# Mutating an antibody Fv against ThiS

The target is the sulfur carrier protein ThiS from Castellaniella.

Target sequence: MNPDDTNPTPNIITVHVNGQPLTVPAGSSLLQVLTHLTAGAEEVDSGRIATALNGQHIARGLRDQTLLTQGDHITTFEPITGG

Starting Fv, with VH and VL each numbered sequentially: VH: QVQLVQSGAEVKKPGASVKVSCKAFGYTFTFGNIHWVRQAPGQGLEWVGWINTDLGTTRYAQKFQGRVTMTRDTSISTAYMELSRLRSDDTAVYYCARADFYNPVSLNSWGQGTMVTVSS VL: DIQMTQSPSSVSASVGDRVTIACQASQYSGNNLNWYQQRPGKAPQLLIYKASTLQSGVPSRFSGSGSGTDFTLTINSLQPEDFATYYCQQQRLSLFTFGGGTKLEIK

Computed backbone of the complex, before any changes:
């Protein structure tokens, strides 16, 4: 399925990212959400973002098969910058 | 069908601010990122920044840090770009563009552009 | 601080010709490089994404290739409607950068 052909009226779920509510299509993976939130940045693939789901660390290689459900809590840890 | 409709042309004096709007149709507004790209007359495309329309988080090109503010109003499916302390070299067509949830690396829908002219 | 270099800055060609446009990134981009077509007086349109995948509705005479820092857009059998300016675009660290553009003029 081509992602660009997605119907604009999918079922939705609410998850929380760093304590802030975010609405996403039902069936979204953790990878899809992280890719969306970083505008497609390769930093997700480079290990720049560590993630926990409901308090449990999720390894980078498992993000694409980690499906989100209503009310899930995602915590992201970004590299500390000089700023 | 996805459509982005921008506000009309603006004429400003140096030192003023301009706020351009971009109203979205045909998709769930919070499932996309809105980017702003400008094009000076006869010149190429220059990326200004993007906003996540759900969370309101932003990233700006370094050149525009401190002069640009991107916001949105989800109740009317509208994104905004405000550019302050305008100079003559800010004269350009300003486009909004959408990067959808499933393909956030590319700008797959574009507004018609808003001409902003800065002249004394 | 990614810089994108497109070459040539302009090219003139005849209908039926094959045209190749190059894009070089100053830093590694993987395959996250996109190509846009902008016809005179119009907004840009996405042509190719992820280096080689054609956007829906784009004619098969367009193709993209490359990875890392060196990418090409190829137009086989140039048509009159291909008169436009072409831009590459890359994302890195959530920042977008466009190349300087290549203006294609049809003789």
């Amino acid at each position: 399925m081509n992602p660009d052909d997605t119907n604009p009226t999918p079922n939705i779920i609410t998850v929380h990212v760093n304590g802030q509510p975010l609405t996403v299509p039902a069936g979204s993976s953790l990878l899809q959400v992280l890719t969306h939130l970083t505008a497609g940045a390769e930093e997700v693939d480079s290990g720049r973002i560590a993630t926990a789901l409901n308090g449990q660390h999720i390894a980078r290689g498992l993000r694409d098969q980690t499906l989100l459900t209503q009310g899930d809590h995602i915590t992201t840890f970004e590299p500390i910058t000089g700023g | 069908q996805v459509q982005l409709v921008q506000s009309g042309a603006e004429v400003k004096k140096p030192g003023a601010s301009v706020k351009v709007s971009c109203k979205a149709f045909g998709y769930t507004f919070t499932f996309g990122n809105i980017h702003w790209v400008r094009q000076a007359p006869g010149q190429g495309l220059e990326w200004v920044g993007w906003i996540n329309t759900d969370l309101g988080t932003t990233r700006y090109a370094q050149k525009f840090q401190g002069r640009v503010t991107m916001t949105r109003d989800t109740s009317i499916s509208t994104a905004y770009m405000e550019l302050s302390r305008l100079r003559s070299d800010d004269t350009a067509v300003y486009y909004c563009a959408r990067a959808d949830f499933y393909n956030p690396v590319s700008l797959n829908s574009w507004g018609q552009g808003t001409m902003v002219t800065v002249s004394s | 601080d990614i810089q994108m270099t497109q070459s040539p800055s302009s090219v003139s060609a005849s209908v039926g010709d094959r045209v190749t446009i190059a894009c070089q990134a100053s830093q590694y981009s993987g395959n996250n490089l996109n190509w846009y077509q902008q016809r005179p007086g119009k907004a840009p349109q996405l042509l190719i994404y992820k280096a080689s995948t054609l956007q829906s509705g784009v004619p098969s005479r367009f193709s993209g290739s490359g990875s890392g820092t060196d990418f090409t857009l190829t137009i086989n059998s140039l048509q009159p409607e291909d008169f436009a300016t072409y831009y590459c675009q890359q994302q890195r660290l959530s920042l977008f950068t466009f190349g300087g553009g290549t203006k294609l003029e049809i003789k």

All structures and binding effects described here come from computation, not from experiment.

## Round 1: VH Y102S

What happens when a CDR-H3 tyrosine in the starting design, our parent, shrinks to serine?

Result: The mutation is predicted to be neutral, so the parent stays. VH Y102 rests against target P3, whereas serine finds no lasting partner. New contacts, from VH L55 to target L37 and from VL Q91 to target G40, may offset the loss.

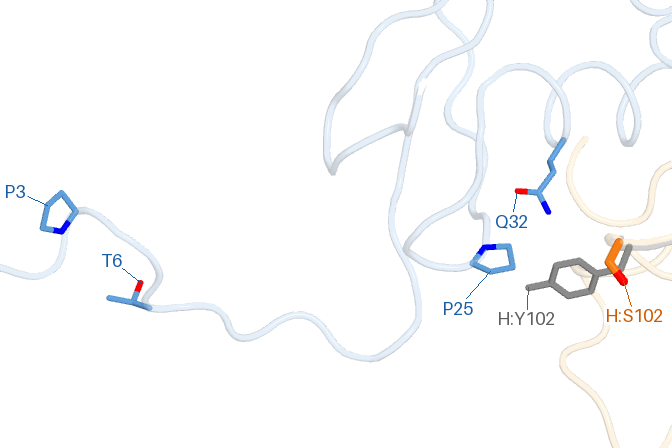
VH Y102S, with the old side chain in gray, the new one in orange, and target P3, T6, P25 and Q32 in blue. Each close-up shows one of several predicted models, with close polar atoms joined by dashes; the discussion ignores those that don't recur across predictions.

## Round 2: VH D54L

How does leucine fare in place of a CDR-H2 aspartate?

Result: It is predicted to be strongly deleterious and is dropped. VH D54 lies against L22 on a target strand and hydrogen-bonds to both the backbone and side chain of target T23. The variant cannot be placed reliably, but leucine's side chain cannot form such bonds, which probably explains the cost.

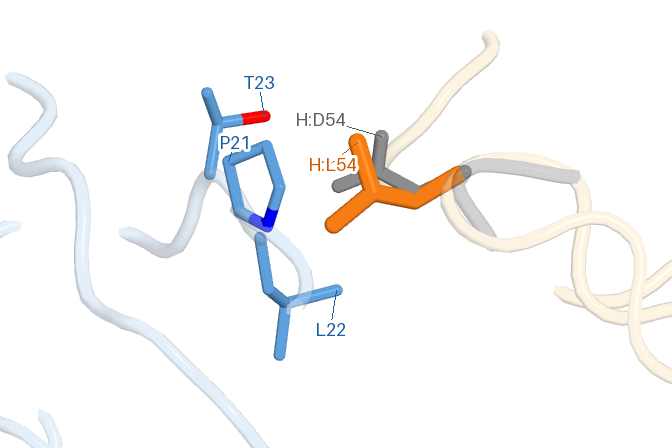
VH D54L laid onto the parent's pose, beside target P21, L22 and T23.

## Round 3: VH F101T

What if a CDR-H3 phenylalanine becomes threonine?

Result: The prediction is strongly deleterious, and the parent stands. The VH F101 ring spans target V24, P25, S28, Q32, V33 and H36, a patch running from strand to helix. No dependable complex emerges with threonine, which is presumably too small and polar to cover this surface.

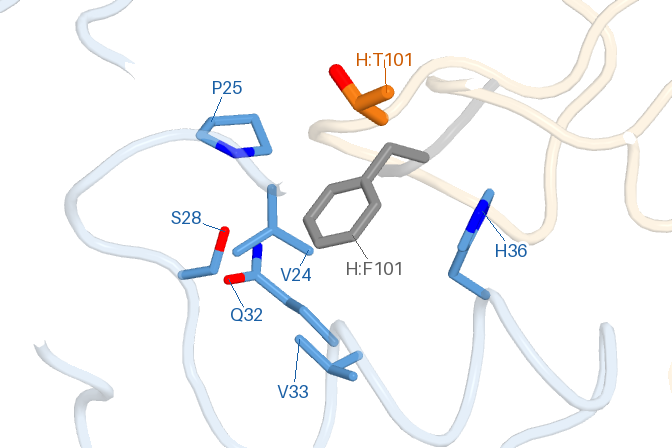
VH F101T with target V24, P25, S28, Q32, V33 and H36.

## Round 4: VH N33H

What would you expect from histidine in place of a CDR-H1 asparagine?

Result: This mutation is predicted to be deleterious and is not kept. VH N33 hydrogen-bonds to the backbone of H36 in a target helix. Histidine can form hydrogen bonds too, but its ring may have the wrong reach and angle; the variant's binding geometry is too uncertain to tell.

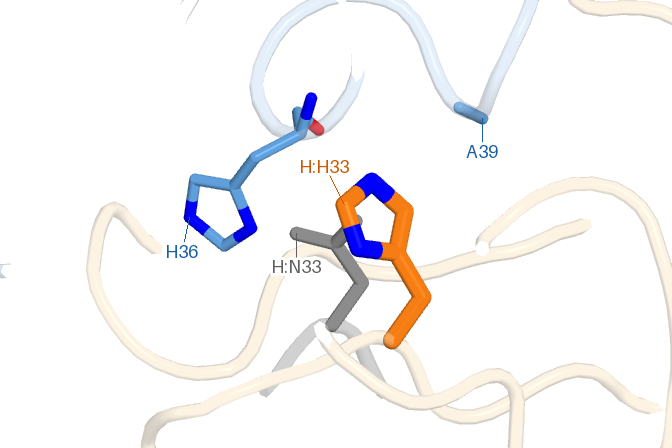
VH N33H beside target H36 and A39.

## Round 5: VL Q91L

In CDR-L3, what follows when glutamine gives way to leucine?

Result: The exchange is predicted to be neutral, leaving the parent in place. VL Q91 hydrogen-bonds to the backbone of target G40 and touches target A41, while leucine simply leans on G40.

Elsewhere, VL R92 gains a salt bridge to target E42 and VH L55 reaches target L37. Meanwhile VH N52 loses its hydrogen bond to target H36, and VH P104 and V105 let go of target A39 and G40, respectively. The gains and losses plausibly cancel.

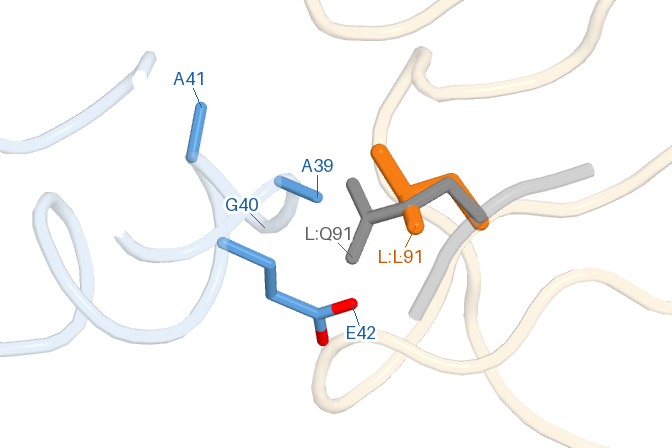
VL Q91L with target A39, G40, A41 and E42.

## Round 6: VH Y102P/VL Q91E

How do a proline in CDR-H3 and a glutamate in CDR-L3 fare together?

Result: The pair is predicted to be deleterious, and neither is retained. In the parent, VH Y102 meets target P3 and VL Q91 meets target G40 and A41; the variant's contacts are unresolved. Proline might distort its loop, or glutamate might be repelled by target E42, but the effects cannot be separated.

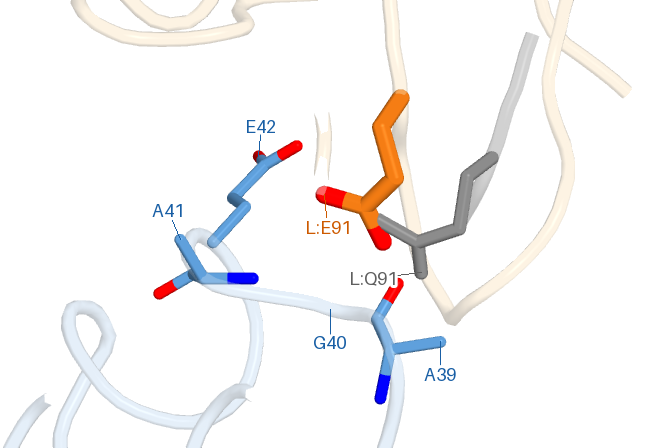
VL Q91E near target A39, G40, A41 and E42.

## Round 7: VH Y102V

What about valine alone at this CDR-H3 position?

Result: Valine is predicted to be deleterious, so tyrosine stays. The variant has no trustworthy placement. Losing the contact with target P3 is an insufficient explanation, since serine loses it without penalty. Perhaps β-branched valine restricts the loop in a way serine does not.

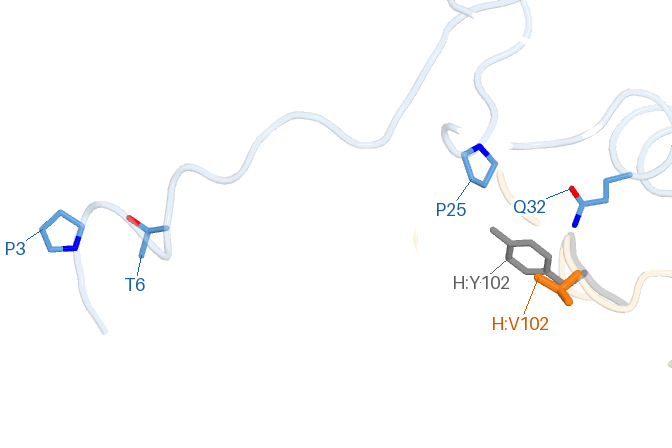
VH Y102V with target P3, T6, P25 and Q32.

## Round 8: VH Y27F

What does removing the hydroxyl from a CDR-H1 tyrosine do?

Result: It is predicted to be beneficial, and this variant becomes the parent. Neither tyrosine nor phenylalanine at VH 27 holds a persistent contact with the target here, so the contacts do not explain the gain.

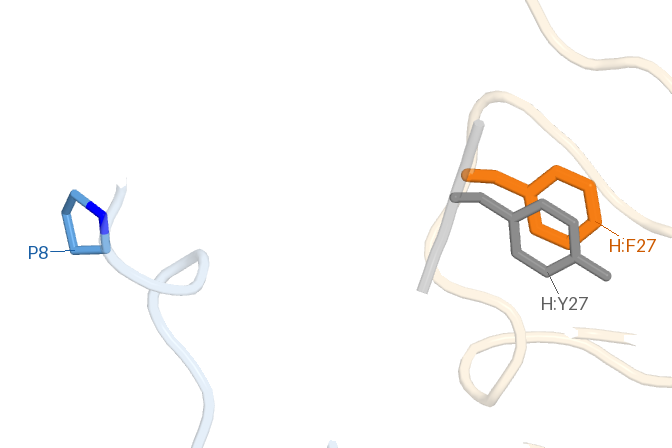
VH Y27F shown with target P8.

## Round 9: VH N33S

How does serine compare with asparagine in CDR-H1?

Result: Serine is predicted to be strongly deleterious and is set aside. The modelled complex is unreliable, but serine may be too short to reach the target H36 backbone as VH N33 does. Taken with histidine, this suggests that the position needs a particular geometry as well as polarity.

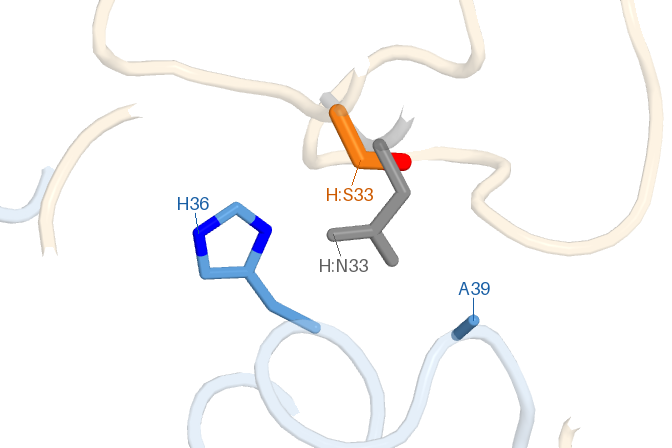
VH N33S beside target H36 and A39.

## Round 10: VH F27Y/V105A

Suppose the CDR-H1 tyrosine returns while a CDR-H3 valine becomes alanine. What then?

Result: The combination is predicted to be beneficial and becomes the parent. VH 27 still has no stable target contact. Where VH V105 presses against target G40, alanine only grazes A39 and G40, and VL F96 loses its contact with target A39.

This variant differs from the start only by VH V105A, yet outranks a design that beats the start, so alanine earns the credit. A smaller side chain may give the target loop room, though no added contact accounts for the gain.

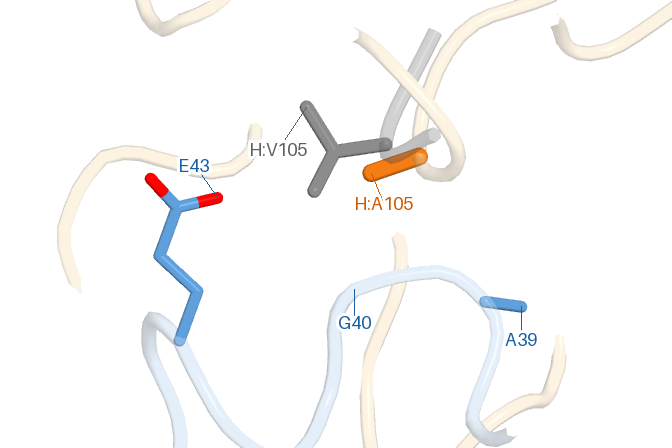
VH V105A with target A39, G40 and E43.

## Round 11: VL G30N

What comes of giving a CDR-L1 glycine an amide side chain?

Result: The effect is predicted to be neutral, and the parent is unchanged. VL G30 only brushes target V44, and asparagine makes no sustained contact. The position appears peripheral.

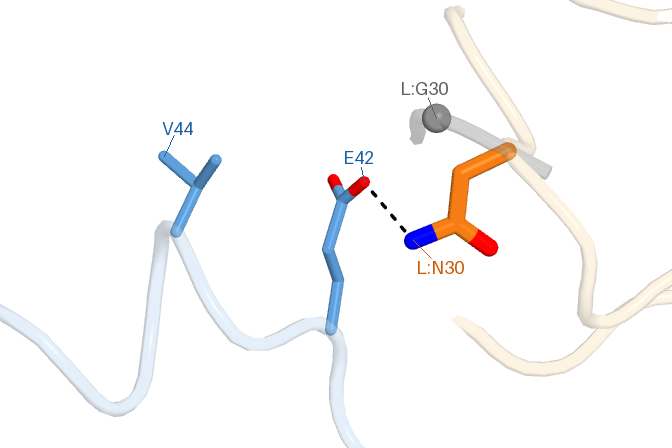
VL G30N near target E42 and V44.

## Round 12: VH F31L

What happens when a CDR-H1 phenylalanine is exchanged for leucine?

Result: The mutation is predicted to be strongly beneficial and is carried forward. VH F31 lies against target I12, T23, V24 and P25. Leucine keeps V24 and P25, gives up I12 and T23, and picks up P10.

Nearby, VH Y27 now meets target P8, VH T28 forms a backbone-to-backbone hydrogen bond with that proline, and VH Y102 reaches target D4. A smaller side chain that remains hydrophobic may let the target's N-terminal segment settle against the antibody.

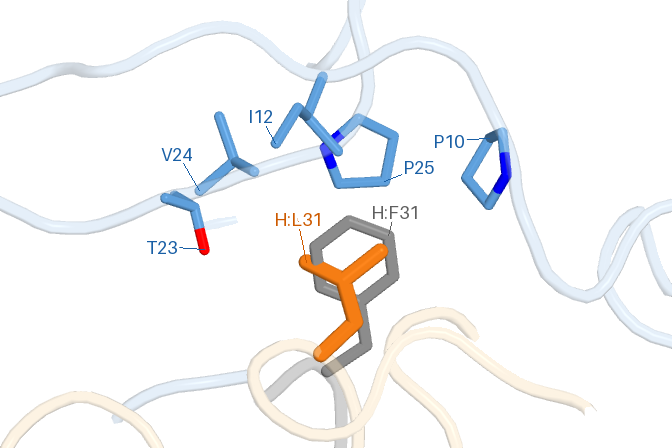
VH F31L among target P10, I12, T23, V24 and P25.

## Round 13: VH W50Q

How does the design respond to glutamine in place of a CDR-H2 tryptophan?

Result: Glutamine is predicted to be deleterious, so the parent holds. VH W50 supports target T38 and A39, where the helix turns into a loop, while glutamine keeps no regular contact. The hydrogen bond from VH N33 to the target H36 backbone also disappears, suggesting that the broad ring helps position this stretch.

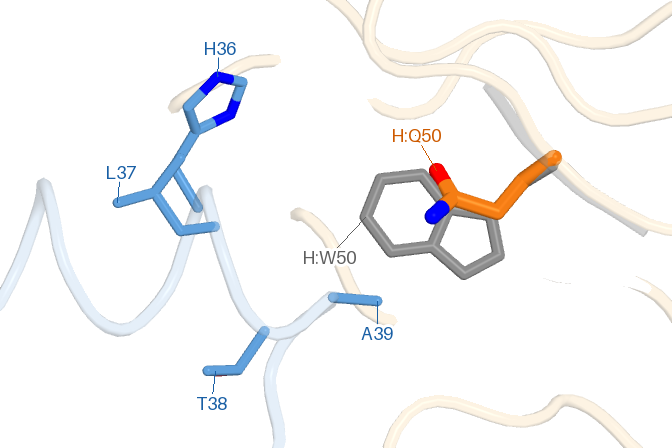
VH W50Q with target H36, L37, T38 and A39.

## Round 14: VH F101M

What would methionine do in place of the CDR-H3 phenylalanine?

Result: This change is predicted to be deleterious and is discarded. Methionine retains target V24, P25 and H36 but loses S28, Q32 and V33. A hydrogen bond from VH N52 to target H36 and contact between VL S94 and target T38 appear, without making up the difference. As with threonine, the likely problem is incomplete coverage of the patch.

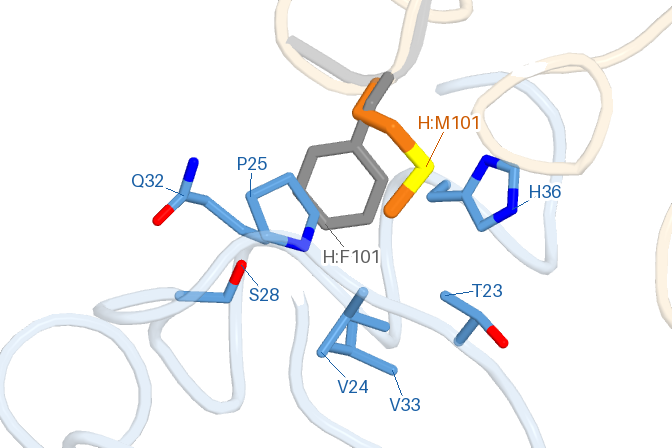
VH F101M with target V24, P25, S28, Q32, V33 and H36.

## Round 15: VH T30S/L55V

What if side chains in CDR-H1 and CDR-H2 each lose a carbon?

Result: Together the mutations are predicted to be neutral, and neither is adopted. Serine preserves the hydrogen bond from VH T30 to target T23, consistent with the hydroxyl being what matters. At VH 55, valine touches target Q20 where leucine touches L22, and VH N52 gains a hydrogen bond to target H36.

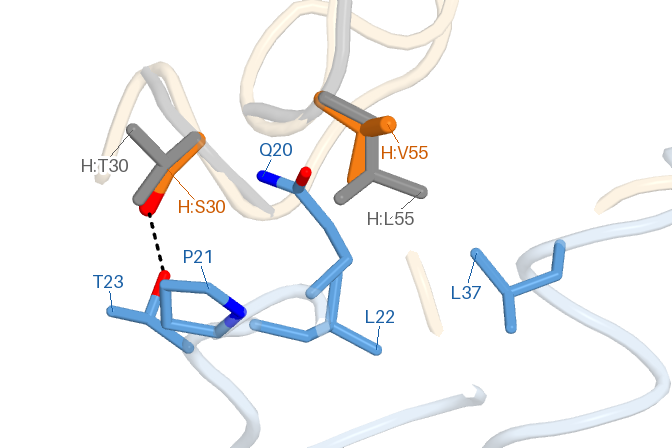
VH T30S/L55V with target Q20, P21, L22, T23 and L37.

## Round 16: VH Y102M

How does methionine compare with the CDR-H3 tyrosine in the current parent?

Result: Methionine is predicted to be deleterious, and tyrosine remains. VH Y102 now contacts target P3, D4 and P25, whereas methionine turns to target Q32. VH Y27 and T28 also lose target P8, and VH L31 loses target P10. Although serine is tolerated in the starting design, in this parent the ring seems to help hold the target's N-terminal segment.

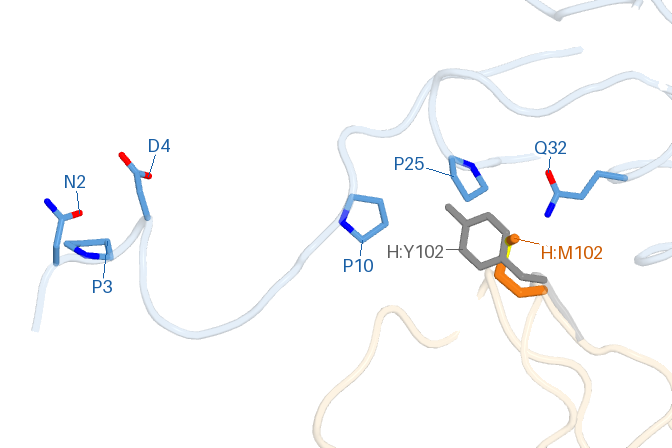
VH Y102M with target N2, P3, D4, P10, P25 and Q32.

## What does ThiS want from a binder?

The best design of the series carries VH F31L/V105A and is predicted to bind far better than the start.

Its sequence: VH: QVQLVQSGAEVKKPGASVKVSCKAFGYTFTLGNIHWVRQAPGQGLEWVGWINTDLGTTRYAQKFQGRVTMTRDTSISTAYMELSRLRSDDTAVYYCARADFYNPASLNSWGQGTMVTVSS VL: DIQMTQSPSSVSASVGDRVTIACQASQYSGNNLNWYQQRPGKAPQLLIYKASTLQSGVPSRFSGSGSGTDFTLTINSLQPEDFATYYCQQQRLSLFTFGGGTKLEIK

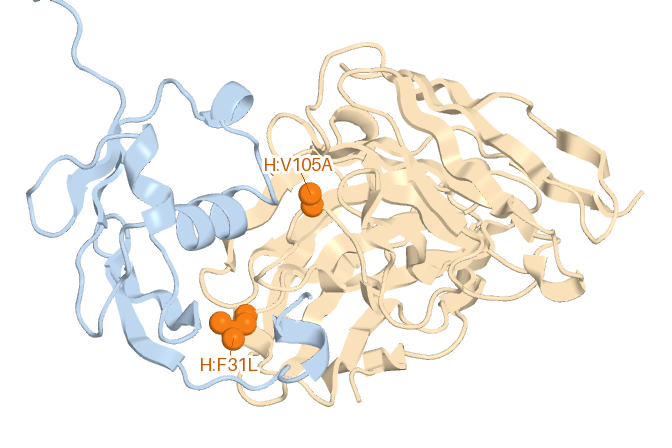
The whole final complex, with the target in pale blue, the binder in pale orange, and VH L31 and A105 as orange spheres.

The predictions favor large aromatic side chains at VH F101, across the target's strand and helix, and at VH W50, against target T38 and A39. They also favor well-matched polar groups: VH D54 for target T23, and VH N33 for the target H36 backbone.

More bulk is not always favored. Leucine outranks phenylalanine at VH 31, and alanine outranks valine at VH 105. In that setting, tyrosine at VH 102 suits the target's N-terminal segment, where the final model also shows a salt bridge from VH R98 to target D4, untested by mutation.

There is some predicted latitude for VL G30N, VL Q91L and VH T30S/L55V. The predictions argue against removing the rings at VH 50 and 101, making VH 54 hydrophobic, resizing VH 33, or placing valine or methionine at VH 102.